Researcher: The site on this Burkholderiales acetyltransferase centres on an alanine near the end of a helix, which offers a binder both a methyl group and its backbone. The binder is a nanobody, and both chains are numbered sequentially, without an antibody scheme.

The target sequence is: MHITISTPTDEQVRTGALGRRLRLYNHSFVGEYPEQQYIRLDARDGNGRLLGGLRGFVFLYWLNVEVLFVEEDARGAGLGSRLLAEAERQAVALGAKNAKLDTFEWQAREFYARHGYEVYARIDDYAPGYWLAYMKKTLAR

The starting nanobody is: QVQLVESGGGLVQPGRSLRLSCAASGYTISNNAMAWYRQAPGKQRELVASILSSGTTNYADSVKGRFTISRDNGKNTVYLQMNSLKPEDTAVYYCNVVTPNYWGQGTQVTVSS

How do the two meet?

Modeller: Every structure and outcome here is a computed expectation, and measured binding could differ. In the binder's CDR2, Ser50 sits against target Ala93 and hydrogen-bonds to its backbone, Leu52 lies against target Pro34 and Leu94, and Thr56 also meets Pro34. In CDR3, Val98 covers target Gln90, Ala93 and Leu94, while Thr99 and Asn101 hydrogen-bond to target Gln90 and Glu86, respectively. From the framework, Tyr37 rests on target Arg89, and Leu47 on Val92 and Ala93. Each trial mutates the binder and is compared with the baseline, the best design so far.

Researcher: What comes of changing leucine 52 to threonine and asparagine 58 to tyrosine, both in CDR2?

Modeller: The pair is strongly disfavored by the calculation. In the baseline, Leu52 covers target Pro34 and Leu94, and Asn58 only grazes the helix end. The variant cannot be placed reliably. Threonine may be too short and polar for that patch, but the two effects cannot be separated.

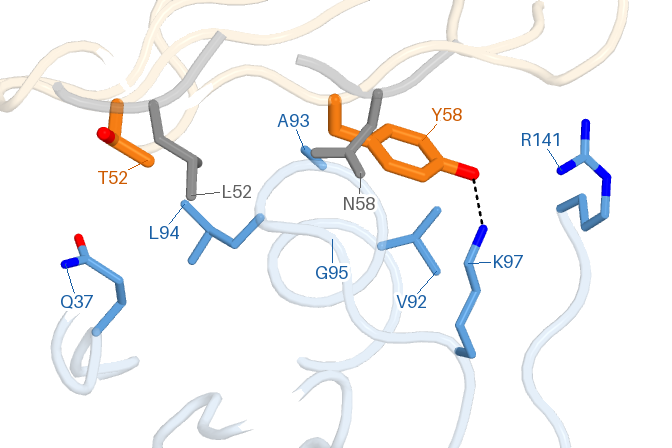
Leucine 52 to threonine and asparagine 58 to tyrosine near target Ala93, Leu94 and Gly95, with old side chains gray, new ones orange and target residues blue. Throughout, dashed lines are the polar contacts of just the one model drawn; the text follows the consensus of the predictions, so the two can differ.

Researcher: And asparagine 101 to glutamate, in CDR3?

Modeller: That is predicted to be neutral, so the baseline stays. The hydrogen bond to target Glu86 gives way to two neighbouring negative charges. The contacts don't explain why this carries no clear cost.

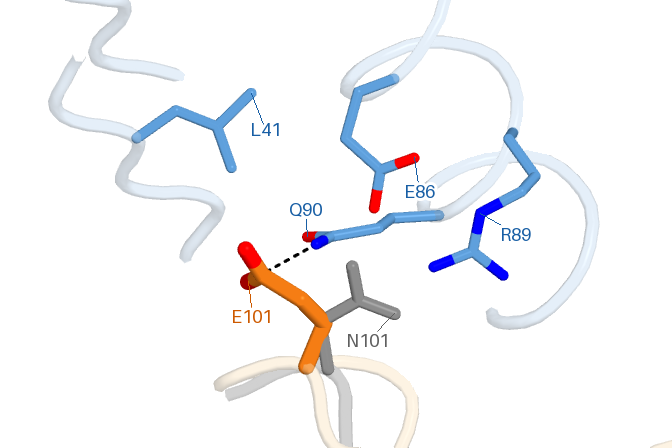
Asparagine 101 to glutamate, with target Glu86, Arg89 and Gln90.

Researcher: What about asparagine 101 to valine?

Modeller: It outperforms in silico and becomes the baseline. Valine cannot keep the side-chain hydrogen bond and only brushes target Glu86, Arg89 and Gln90. Binder Thr99 also loses its bond to Gln90. Neither bond seems essential, though the gain has no evident source in the contacts.

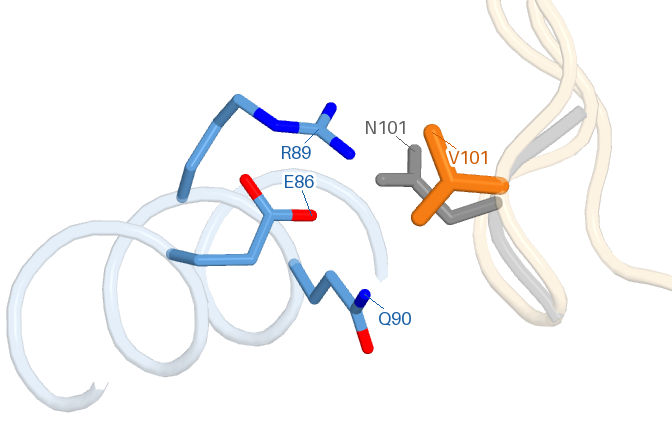
Asparagine 101 to valine, with target Glu86, Arg89 and Gln90.

Researcher: How does threonine 56 to alanine fare in CDR2?

Modeller: It is level with the baseline by the score and is not kept. Threonine rests against target Pro34, whereas the smaller alanine hardly reaches it, which suggests that this contact contributes little.

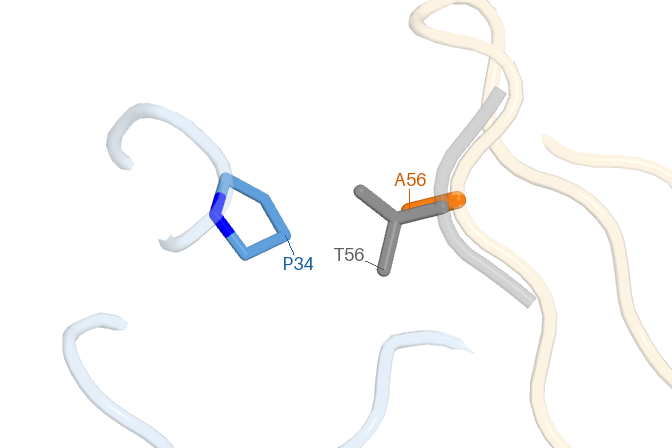
Threonine 56 to alanine beside target Pro34.

Researcher: What does threonine 99 to aspartate do in CDR3?

Modeller: It is predicted to be highly deleterious. Thr99 has only faint contact with target Tyr38 and Gln90, yet with aspartate no dependable arrangement of the complex emerges. A carboxylate may be costly to strip of water here without a compensating partner.

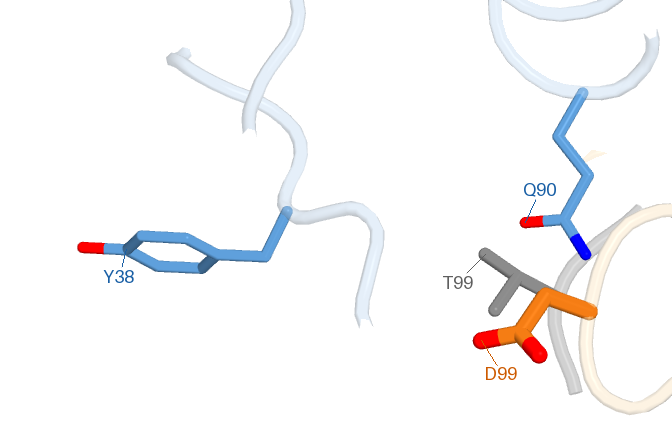
Threonine 99 to aspartate, with target Tyr38 and Gln90.

Researcher: Suppose a trial combines serine 54 to lysine, in CDR2, with threonine 99 to asparagine.

Modeller: The calculation favors it, and both mutations join the baseline. Ser54 has no consistent target contact, while Lys54 just reaches target Glu35, an opposite charge. Asn99 settles against target Gln90, which threonine only skims. An uncharged amide may suit that spot better than aspartate does, but either mutation could account for the gain.

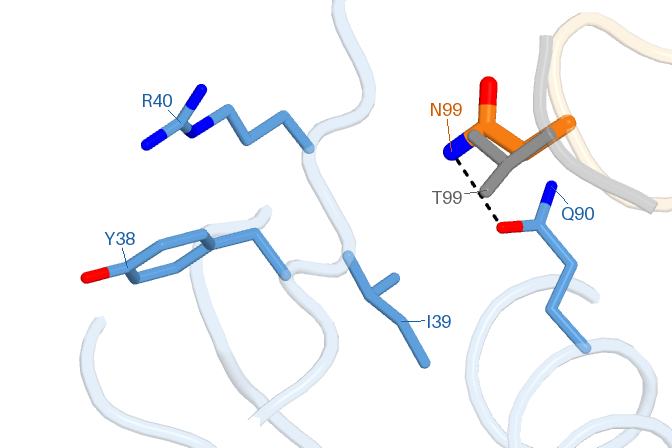
Threonine 99 to asparagine, with target Tyr38, Ile39, Arg40 and Gln90.

Researcher: What happens with leucine 52 to alanine?

Modeller: It underperforms badly in silico. Leucine spans target Pro34 and Leu94, and with alanine the binder's placement becomes uncertain. This mutation stands alone, so it suggests that the nonpolar bridge between the target's loop and helix needs more than a methyl group.

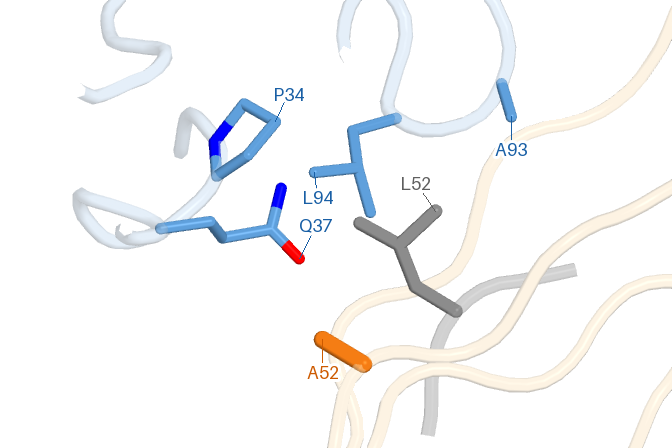
Leucine 52 to alanine, with target Pro34, Ala93 and Leu94.

Researcher: And threonine 56 to valine together with asparagine 58 to alanine?

Modeller: That design is inferior by the score. Val56 keeps only a trace of threonine's contact with target Pro34, and Ala58 gives up asparagine's light touch on target Ala93, Leu94 and Gly95. Since alanine at 56 loosens the same contact harmlessly, position 58 may be responsible, although this trial does not isolate it.

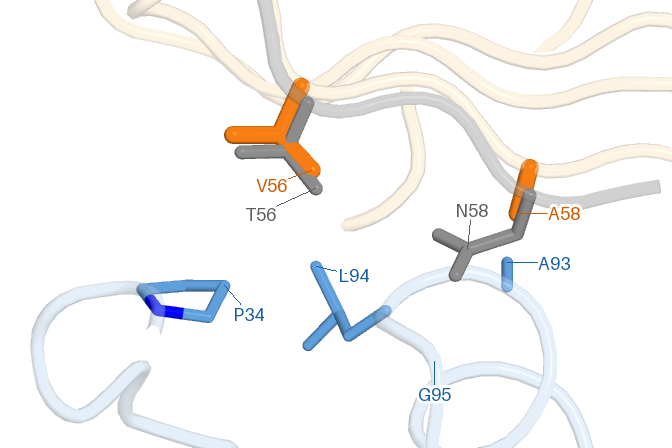
Threonine 56 to valine and asparagine 58 to alanine, with target Pro34, Ala93, Leu94 and Gly95.

Researcher: How about serine 50 to asparagine, in CDR2?

Modeller: The calculation strongly disfavors it. Serine fits against target Ala93 and bonds to its backbone, while the variant has no trustworthy docking position. Asparagine can also donate a hydrogen bond, but it is probably too large for so close an approach.

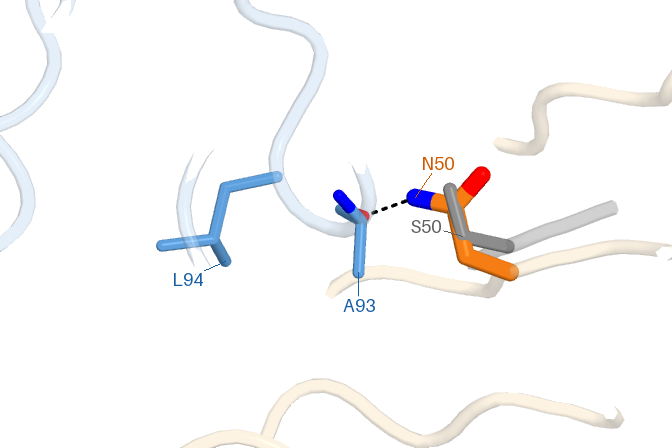
Serine 50 to asparagine, with target Ala93 and Leu94.

Researcher: What of leucine 52 to phenylalanine with asparagine 99 to leucine?

Modeller: Together they are predicted to be severely deleterious. The baseline has Leu52 on target Pro34 and Leu94, and Asn99 on target Gln90, but the variant's contacts are too uncertain to read. The rigid ring might crowd its patch, or leucine might suit the polar glutamine poorly.

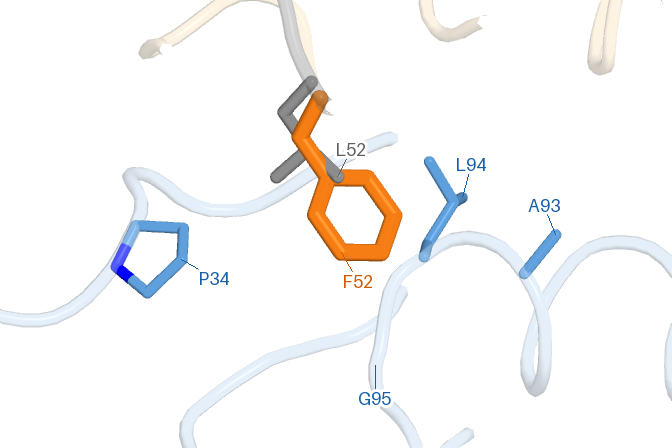
Leucine 52 to phenylalanine, laid onto the earlier design's pose, with target Pro34, Ala93 and Leu94.

Researcher: What is the outcome for serine 50 to aspartate?

Modeller: It is far inferior by the score. Serine's bond to the backbone of target Ala93 is replaced by no convincing fit. Aspartate is larger and normally cannot donate a hydrogen bond, and its charge probably sits badly near the carbonyl oxygens at the end of a helix.

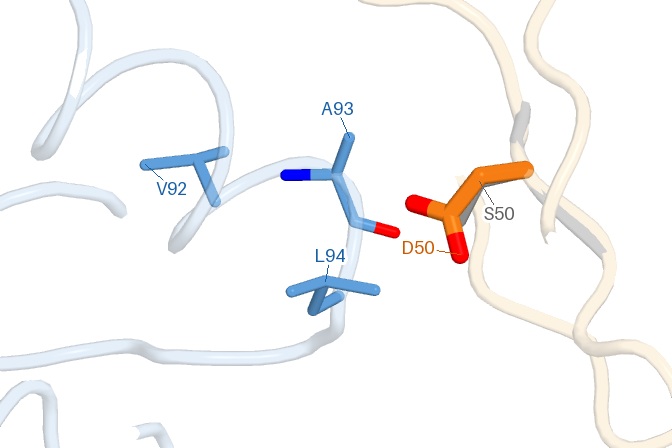
Serine 50 to aspartate, laid onto the earlier design's pose, with target Val92, Ala93 and Leu94.

Researcher: And threonine 56 to leucine with asparagine 96 to aspartate, in CDR2 and CDR3?

Modeller: This pair underperforms in silico by a wide margin. Leu56 lies against target Pro34 as threonine does, and Asp96 turns a hydrogen bond with target Arg89 into a salt bridge. Both contacts look reasonable and leave the loss unexplained. A new salt bridge evidently does not guarantee a better design.

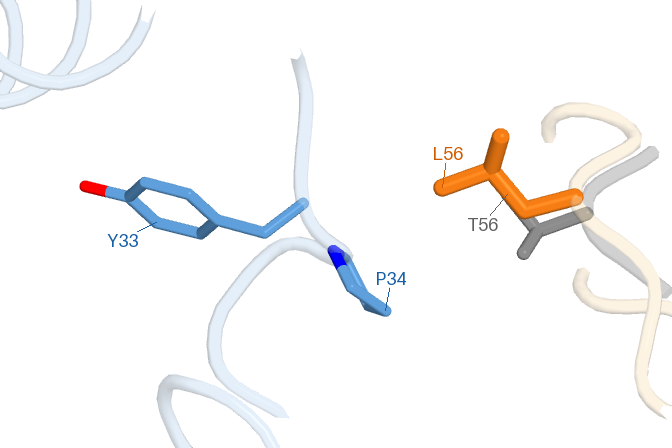
Threonine 56 to leucine, with target Tyr33 and Pro34.

Researcher: How does asparagine 58 to phenylalanine fare?

Modeller: It is predicted to be beneficial and is carried into the baseline. Where asparagine only grazes target Ala93, Leu94 and Gly95, the ring lies against Tyr61, Leu94 and Gly95. Glycine has no side chain, so it plausibly leaves room for a flat ring to bury nonpolar surface. The similar tyrosine appears earlier only alongside threonine at 52, which may explain that pair's poor result.

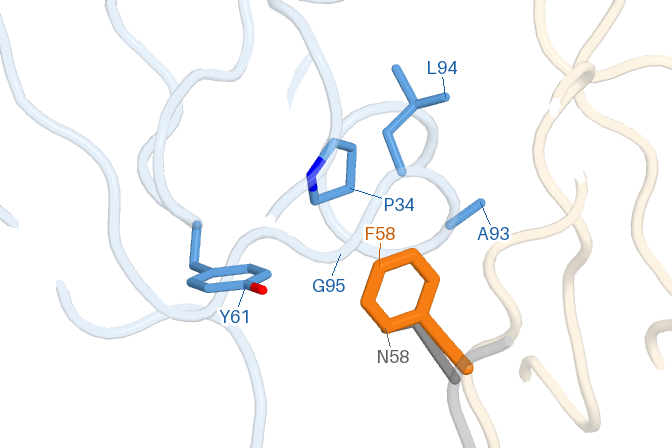
Asparagine 58 to phenylalanine, with target Tyr61, Leu94 and Gly95.

Researcher: What about serine 50 to isoleucine?

Modeller: It is heavily disfavored by the calculation. The hydroxyl that bonds to target Ala93 is gone, and the binder finds no well-defined position. Isoleucine adds branched bulk without a hydrogen-bonding group, so the result again fits a cramped site.

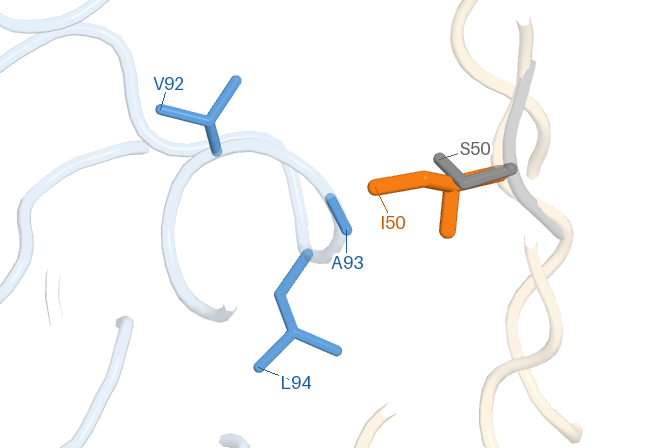
Serine 50 to isoleucine, laid onto the earlier design's pose, with target Val92, Ala93 and Leu94.

Researcher: And serine 50 to asparagine, now that the binder carries Phe58?

Modeller: Again it is far inferior by the score. Serine's close fit with target Ala93 gives way to an unresolved placement, so the added ring apparently cannot compensate.

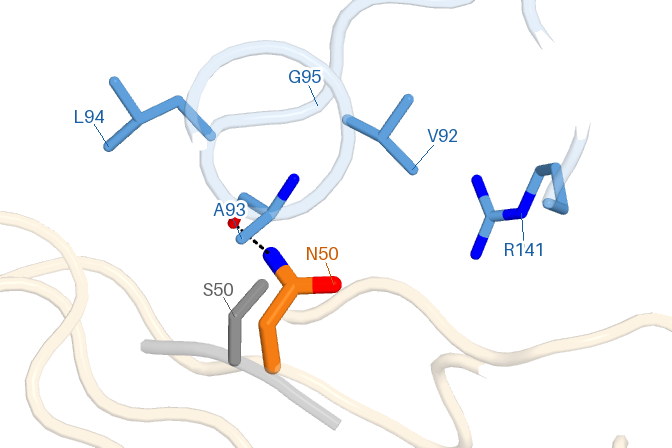
Serine 50 to asparagine, with target Val92, Ala93, Leu94 and Gly95.

Researcher: What does valine 98 to threonine do in CDR3?

Modeller: The prediction is strongly deleterious. Both residues contact target Gln90 and make a backbone hydrogen bond with it, but threonine loses valine's contacts with target Ala93 and Leu94. The side chains have nearly the same shape, so the likely cause is a hydroxyl replacing a methyl against a nonpolar surface.

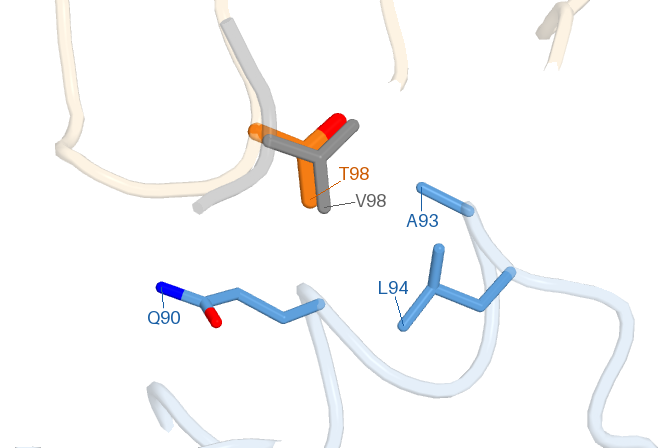
Valine 98 to threonine, with target Gln90, Ala93 and Leu94.

Researcher: How about threonine 56 to aspartate?

Modeller: It is neither favored nor disfavored by the calculation, and the baseline keeps threonine. Aspartate rests on target Pro34 much as threonine does. Taken with the alanine result, this suggests a fairly tolerant position, perhaps one where a charge can stay in water.

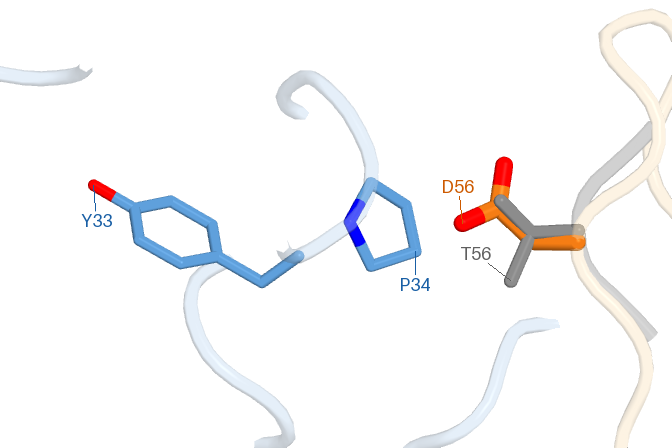
Threonine 56 to aspartate, with target Tyr33 and Pro34.

Researcher: Which design is best overall?

Modeller: The one combining serine 54 to lysine, asparagine 58 to phenylalanine, threonine 99 to asparagine and asparagine 101 to valine. It far outperforms the start in silico, and its interface is predicted with confidence. In this complex, binder Lys54 forms a salt bridge with target Glu35.

Its sequence is: QVQLVESGGGLVQPGRSLRLSCAASGYTISNNAMAWYRQAPGKQRELVASILSKGTTFYADSVKGRFTISRDNGKNTVYLQMNSLKPEDTAVYYCNVVNPVYWGQGTQVTVSS

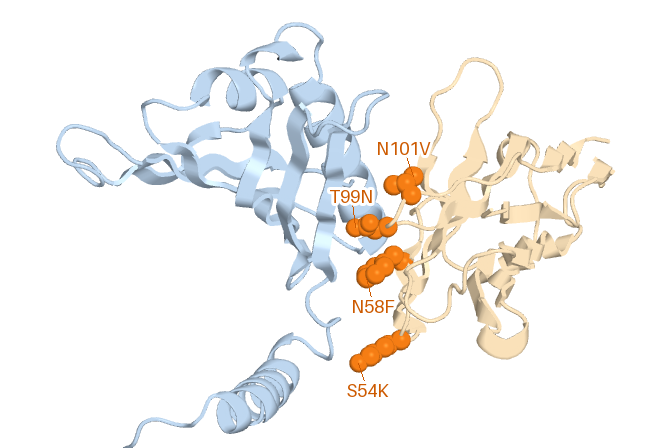
The whole final complex, with the target pale blue, the binder pale orange and the side chains that differ from the start as orange spheres.

Researcher: So what does this target want from a binder?

Modeller: The predictions favor nonpolar cover around target Ala93 and Leu94, with a small hydrogen-bonding residue, binder Ser50, against the backbone. That cover comes from binder Leu52 reaching to target Pro34, binder Val98 on the helix, and an aromatic ring at binder position 58 beside target Tyr61 and Gly95. Framework Tyr37 and Leu47 add contacts, though no trial tests them.

Around this core, the predictions favor binder Lys54 and Asn99 as a pair, facing target Glu35 and Gln90, and valine at binder position 101 despite the lost hydrogen bonds. Position 56 accepts alanine or aspartate without gain. On the binder, the predictions argue against larger or charged residues at 50, shrinking Leu52, making Val98 polar and placing aspartate at 99.